The target is a CheW-like domain-containing protein from Gammaproteobacteria.

Target sequence: MSSQSLDCYIIPSEPKPILLPVECVAEVVAQPVIDKLEKAPAKWMQGHVNWKGQRLPVMSYAGLLGTASDGKERPDPHLVVLNPIPNAARKAYSSLLCFGDIKRVTVEPNLEFGAPPQGGDRRYVEAVIKLGDKEFVVPKLTALSVAFAYF

Starting binder sequence: MDDDEDYERRVAVIDRAAEEAAGEVPDPREKFMLQFAKYYALQQLRKGMSEEEAVRRFREWLDEFRRSAQ

Computed backbone of the complex, before any changes:
């Protein structure tokens, strides 16, 4: 018997929550102060935030997928600061905006997979994982790093 | 600074083990599980495990996935 489990965050998103290994996340910041873009080139580009003396881009993952609900005020904003992607050419922090509580789970090797999200932009999805009767989206981090470069 | 370079070197050892495990024609599910197994090994490394032992744990994770997939 082996308890080989991977610690992950569950991050609220649409249409399914995001699942990320904890090593991908530098910090979770409640009630972030975001410098909004007045004329954003794309809906997923939320703006910038000052974090530990650095100016980071802020992205909506649901916006990037094309699955975000528009136009409504959302409670409990959180900033998920992402560590630099290990194999990226540049060591840059970045961030995701989400609404609601961020939770922890552990993931075992006997994973079940779900179908790719219907209507979502698959370029930004690595996998869909089933944990019990719930499904979670694993972002393709290398693709996110490319999207972050356009800020 | 030296810690960052040492950490990157240790991660590269795990990356190399993952490439060796992938073989020539990786199954998409196995390819994904390699990424999770790498993160699992990384978590063990950060907890103070040596590179050699972290690679061993990576292989155990992957073997367990392969057994459960049958």
């Amino acid at each position: 018997m082996s308890s080989q489990s991977l610690d992950c965050y569950i991050i609220p998103s649409e249409p399914k929550p995001i699942l990320l290994p904890v090593e991908c996340v530098a910090e979770v910041v409640a009630q972030p102060v975001i410098d909004k873009l007045e004329k954003a080139p794309a809906k997923w580009m939320q703006g910038h935030v000052n974090w530990k003396g650095q100016r980071l881009p802020v992205m909506s993952y649901a916006g990037l997928l094309g699955t975000a609900s528009d136009g409504k005020e959302r409670p409990d904003p959180h900033l998920v600061v992402l560590n630099p992607i290990p194999n990226a050419a540049r060591k840059a922090y970045s961030s995701l905006l989400c609404f609601g509580d961020i939770k922890r789970v552990t993931v075992e090797p006997n994973l079940e997979f779900g179908a790719p999200p219907q209507g979502g932009d698959r370029r930004y999805v690595e996998a869909v994982i089933k944990l019990g009767d719930k499904e979670f989206v694993v972002p393709k981090l290398t693709a996110l790093s490319v999207a972050f470069a356009y800020f | 600074m030296d810690d960052d370079e040492d950490y990157e070197r240790r991660v590269a050892v795990i990356d190399r083990a993952a490439e060796e495990a992938a073989g020539e024609v990786p199954d998409p599910r196995e390819k994904f599980m390699l990424q999770f197994a790498k993160y699992y090994a990384l978590q063990q490394l950060r907890k103070g495990m040596s590179e050699e032992e972290a690679v061993r744990r990576f292989r155990e994770w992957l073997d367990e996935f392969r057994r459960s997939a049958q």

All structures and effects on binding described here were computed, and none was measured by experiment.

The first variant changed the binder's Glu8 to Ile and Tyr40 to Trp, and the pair was predicted to be neutral for affinity. Position 8, in helix 1, had no lasting contact with the target as either residue. In helix 2, Tyr40 had rested against the target's Gln4 and Ser5, whereas the larger indole kept only Gln4. Elsewhere, the binder's Lys47 gained a salt bridge to target Asp7, while its Trp61 lost a hydrogen bond to target Gln4. Gains and losses may have cancelled, and the starting design was retained.

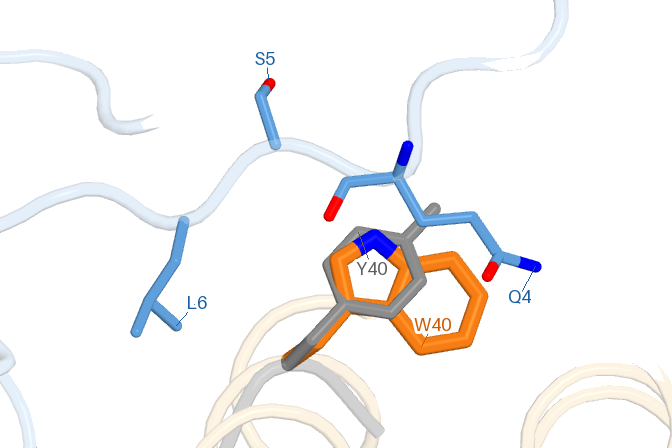
Tyr40 to Trp in the binder, with the old side chain in gray, the new one in orange, and the target's Gln4, Ser5 and Leu6 in blue. Throughout, dashed lines are the polar contacts of just the one model drawn; the text counts only contacts that most of the models share.

When Glu8 to Ile was combined with Lys47 to Pro, the computed verdict was severe impairment. Neither original residue had held a steady contact, yet the variant could not be placed on the target with confidence. Since Ile8 had just been tolerated, proline was the likelier culprit. It lacks a backbone amide hydrogen and could have distorted helix 2, which carried much of the interface.

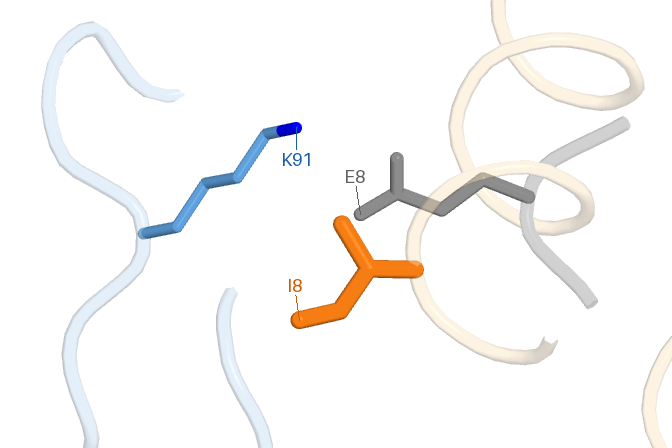
Glu8 to Ile in the binder, shown with the target's Lys91.

The variant with Arg29 to Tyr and Tyr40 to His was also expected to bind far more weakly than the starting design. These helix 2 residues had touched different patches of the target, Arg29 at Phe113 and Tyr40 at Gln4 and Ser5. No reliable pose emerged. A rigid ring at 29 or a smaller, more polar ring at 40 might have been responsible, but the two could not be separated.

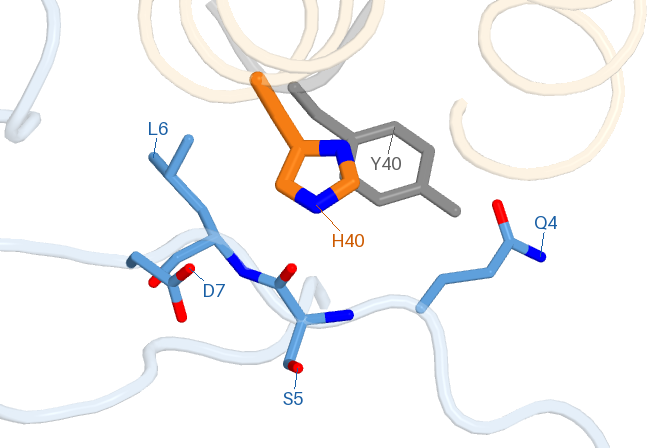
Tyr40 to His, with the variant laid onto the earlier design's pose beside target Gln4, Ser5, Leu6 and Asp7.

Upon mutation of Glu64 to Ala, the complex was predicted to form more readily. Both side chains lay against the target's Pro109 from helix 3, and the only contact change was the loss of the hydrogen bond from binder Trp61 to target Gln4, which did not explain the gain. Alanine favors helices and avoids holding a charge against a nonpolar ring, and either property may have helped. This became the best design so far.

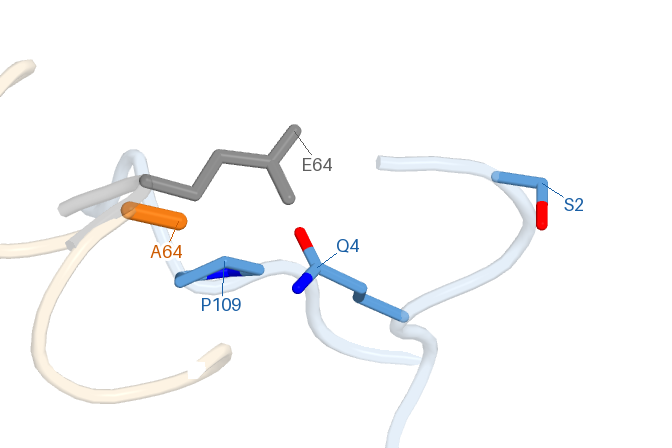
Glu64 to Ala in the binder, with the target's Ser2, Gln4 and Pro109.

On that background, the Phe65 to Ala substitution enhanced the predicted affinity. The phenyl ring had reached from helix 3 to the target's Pro109 and Phe113, while alanine only grazed Pro109 and Leu111. The binder's Met33 lost its contacts with all of these, but Trp61 now reached target Leu111, and Arg46 formed a salt bridge with target Glu23. Removing the ring perhaps let the helices settle better against the target, even at the price of some hydrophobic contact. Ala65 was carried forward with Ala64.

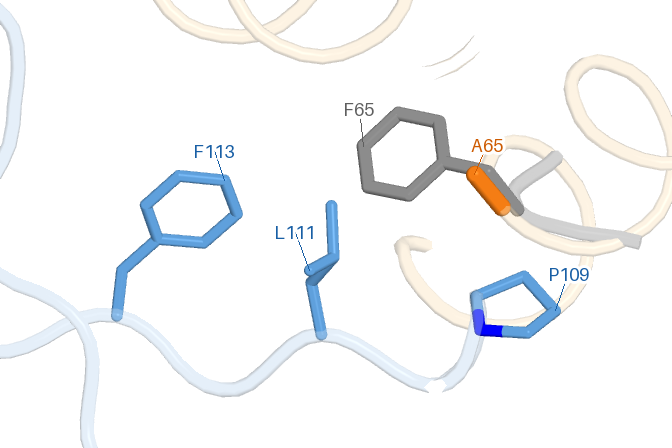
Phe65 to Ala in the binder, with the target's Pro109, Leu111 and Phe113.

Taking the same position from Ala65 to Lys brought a drastic impairment in modelled binding. The light contact with the target's Pro109 and Leu111 gave way to a complex with no dependable pose. Phenylalanine had been accommodated here, so size alone was a poor explanation. More plausibly, this nonpolar corner could not accept a charge. Alanine stayed.

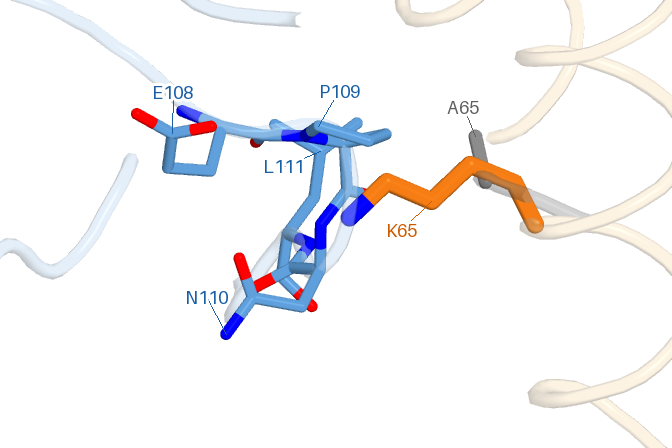
Ala65 to Lys, with the variant superposed on the earlier design's pose near target Glu108, Pro109, Asn110 and Leu111.

A variant carrying Phe32 to Val and Tyr39 to Gly, both in helix 2, was expected to bind more strongly than the best design so far. Phe32 had spread across the target's Leu111, Phe113, Ala127, Ile129 and Val138. Valine kept Phe113 and Val138 and also touched Glu126. Tyr39 had covered the target's Pro21, Glu23 and Cys24, whereas glycine merely brushed Leu6, Pro21 and Glu23.

Meanwhile, the binder's Pro28 and Lys31 came into contact with target Glu126, and its Phe36 reached target Leu111, although its Gln43 lost some packing. This suggested that shedding bulk let the helix seat differently, with its N-terminal end closer to the target. Neither mutation could be credited alone, and both were kept.

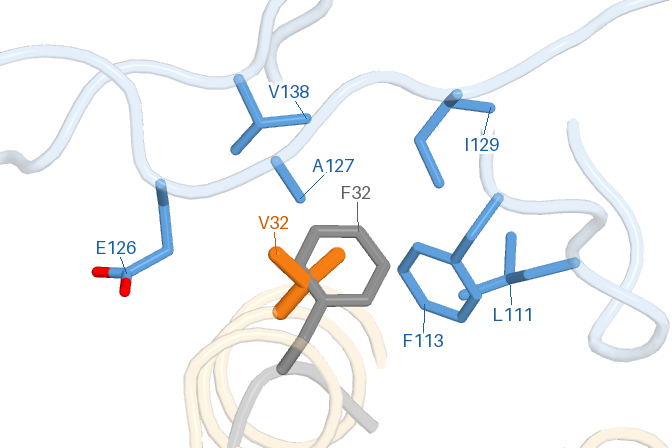
Phe32 to Val in the binder, among the target's Leu111, Phe113, Glu126, Ala127, Ile129 and Val138.

With Met1 mutated to His, the modelled complex formed as readily as before. Neither residue engaged the target from the binder's N-terminal loop. A hydrogen bond appeared between binder Asp4 and target Tyr93 without evident benefit, and the mutation was not kept.

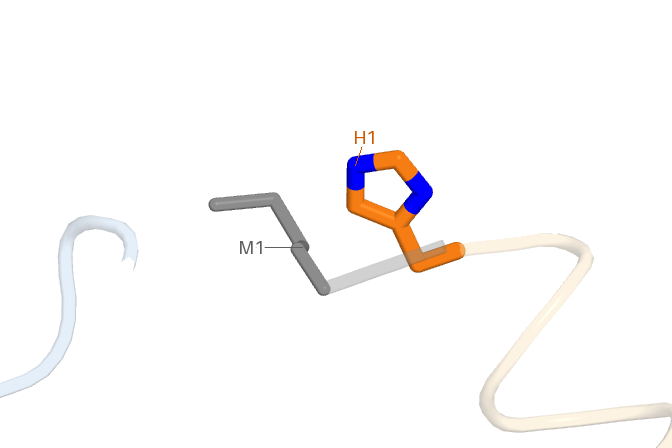
Met1 to His, with the old binder laid onto the new pose and no target residue close enough to draw.

The Arg29 to Glu substitution was neutral with respect to predicted affinity. Glutamate lay against the target's Phe113 just as arginine had, which suggested that this contact relied on the aliphatic stem of the side chain more than on its charge. The binder's Gln43 exchanged a hydrogen bond to the backbone of target Ser5 for one to Glu23. Arg29 was retained.

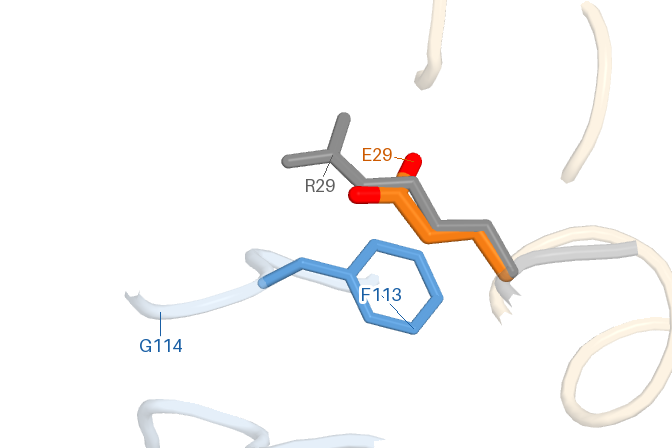
Arg29 to Glu in the binder, beside the target's Phe113 and Gly114.

When Arg29 to Glu was introduced together with Gln35 to Leu, the computed verdict was again no change. Glu29 still met the target's Phe113. Gln35, in helix 2, had only skimmed the target's Pro21, Cys24 and Leu141, and leucine made firmer contact with Pro21 and Leu141. That was a reasonable hydrophobic match, but it added no apparent advantage, and neither mutation was adopted.

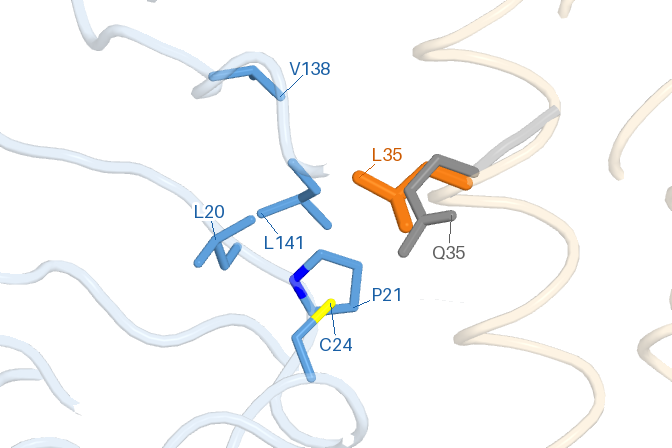
Gln35 to Leu in the binder, with the target's Leu20, Pro21, Cys24, Val138 and Leu141.

The Ser68 to Ala variant was expected to bind on par with the best design so far. Near the end of helix 3, both small residues sat against the target's Asn110, so the hydroxyl seemed dispensable. A new hydrogen bond between binder Tyr7 and target Glu23 made no evident difference, and serine stayed.

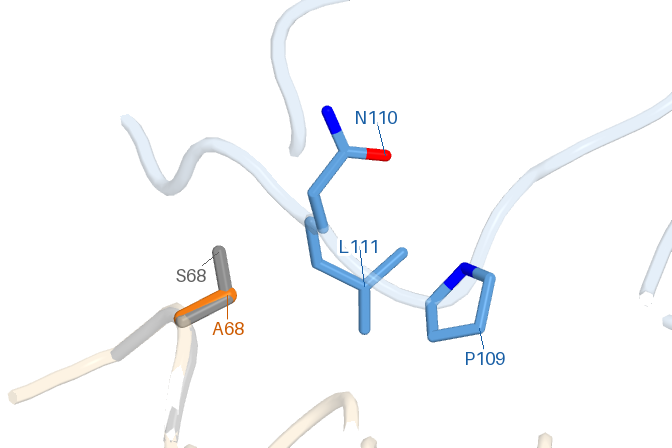
Ser68 to Ala in the binder, with the target's Pro109, Asn110 and Leu111.

Upon mutation of Glu60 to Leu, the complex was predicted to form just as readily. This helix 3 position made only glancing contact with the target's Gln4 in either form. Leucine apparently found little to bury itself against, and it was not carried forward.

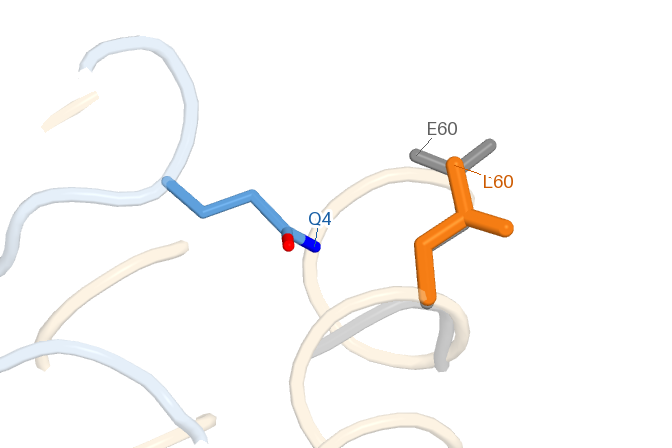
Glu60 to Leu in the binder, near the target's Gln4.

The Tyr7 to Lys substitution left the computed affinity about the same. From helix 1, tyrosine had grazed the target's Glu23 and Asn83, and lysine formed a hydrogen bond to Asn83. Such a bond at the rim probably gained little over one to water. Tyr7 remained.

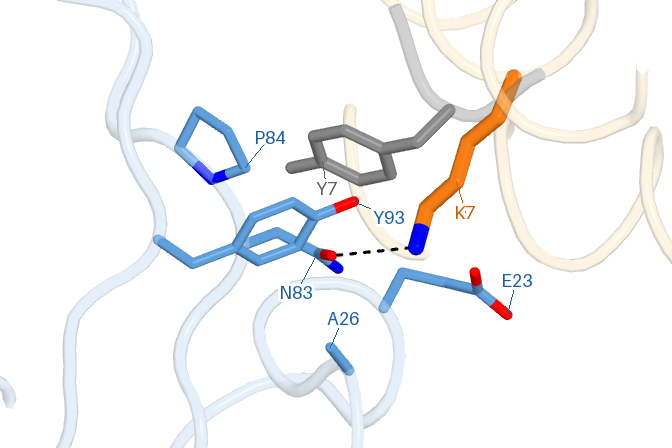
Tyr7 to Lys in the binder, with the target's Glu23, Ala26, Asn83, Pro84 and Tyr93.

When Trp61 to Leu was introduced, predicted binding was severely impaired. From helix 3, the tryptophan had hydrogen-bonded to the backbone of target Gln4 and contacted Gln4, Leu6, Glu108, Pro109 and Leu111. Leucine reached only Pro109. The binder also lost the contact of Phe36 with target Val107, the hydrogen bond of Gln43 to target Ser5, and the salt bridge of Arg46 to target Glu23, and new contacts elsewhere did not compensate.

The broad indole seemed to anchor the binder by spanning the target's N-terminal segment and the loop around Pro109. Its hydrogen bond had vanished without harm in earlier variants, so the lost packing probably mattered more. Trp61 was retained.

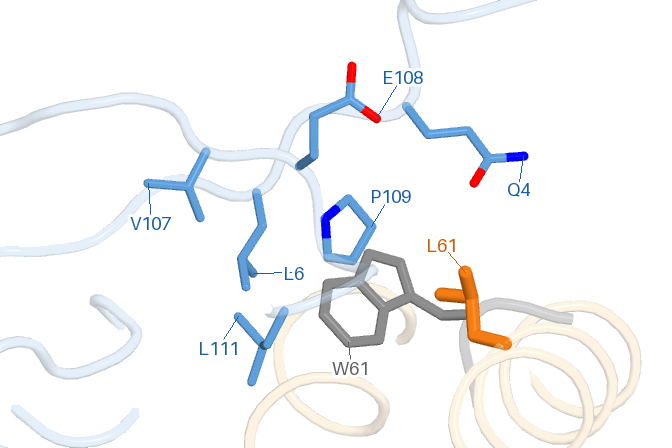
Trp61 to Leu in the binder, among the target's Gln4, Leu6, Val107, Glu108, Pro109 and Leu111.

The variant with Asp3 to Asn and Pro28 to Ser was expected to match the best design so far in binding. Position 3, in helix 1, had no persistent contact before or after. At the start of helix 2, serine preserved the proline's contact with target Glu126 and added a hydrogen bond to it, while binder Gln43 lost its bond to target Ser5. These changes may have offset each other, and neither mutation was kept.

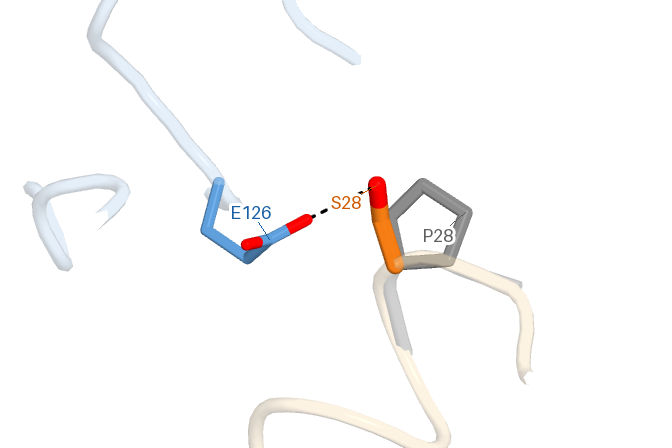
Pro28 to Ser in the binder, beside the target's Glu126.

Upon mutation of Pro26 to Ser and Lys47 to Arg, the modelled complex formed more readily. Position 26, in the loop before helix 2, stayed clear of the target. At the far end of that helix, Lys47 had lacked a steady partner, but arginine formed a salt bridge with target Asp7, a pairing suited to its long reach and planar guanidinium. The binder's Arg29 also gained a hydrogen bond to the backbone of target Gly114, and its Met33 returned to target Phe113. The salt bridge was an appealing explanation, but a loosened loop could also have contributed. Both mutations were kept.

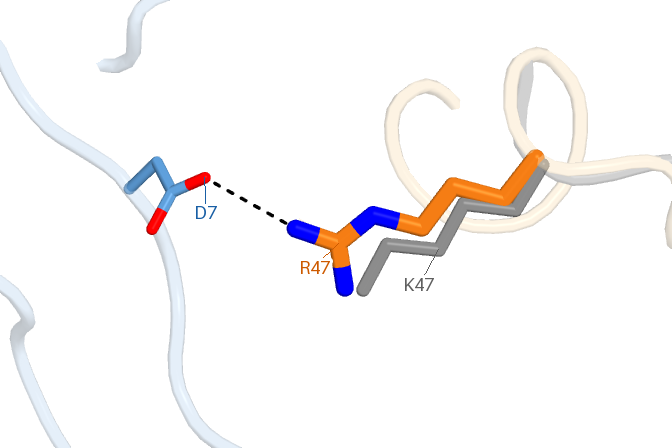
Lys47 to Arg in the binder, with the target's Asp7.

This was the best design overall, with a confidently modelled interface and far better predicted binding than the start. It carried Pro26 to Ser, Phe32 to Val, Tyr39 to Gly, Lys47 to Arg, Glu64 to Ala and Phe65 to Ala.

Final binder sequence: MDDDEDYERRVAVIDRAAEEAAGEVSDPREKVMLQFAKGYALQQLRRGMSEEEAVRRFREWLDAARRSAQ

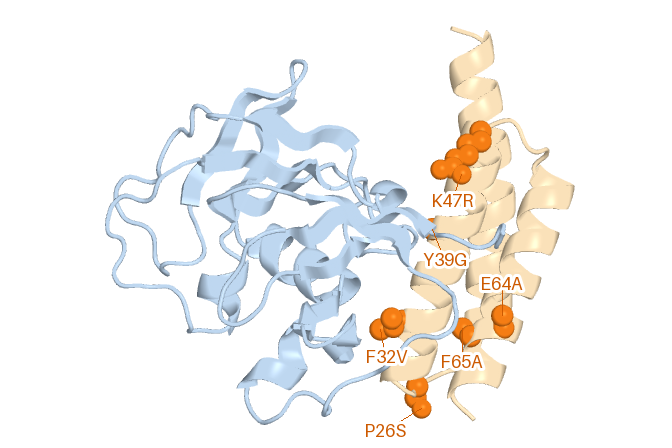
The whole final complex, with the target in pale blue, the binder in pale orange, and side chains that differ from the start as orange spheres.

For this target, the predictions favored a hydrophobic center with large aromatics in selected places. Binder Trp61 spanned the target's Gln4, Leu6 and Pro109 loop, and leucine could not replace it. Binder Phe36, never itself mutated, covered the target's Leu6, Leu19, Pro21, Val107, Leu111, Ile129 and Val138. Around these, small side chains were preferred: alanines at binder positions 64 and 65 facing target Pro109, and Val32 with Gly39, tested only as a pair.

At the edges, the favored design placed binder Arg46 and Arg47 against target Glu23 and Asp7, with binder Tyr40 and Gln43 hydrogen-bonding to the target's N-terminal backbone. Extra hydrogen bonds or hydrophobic residues elsewhere on the rim brought no predicted gain. The predictions argued against lysine at binder position 65, a smaller residue at 61, the combination of Tyr29 with His40 and, most likely, proline at 47.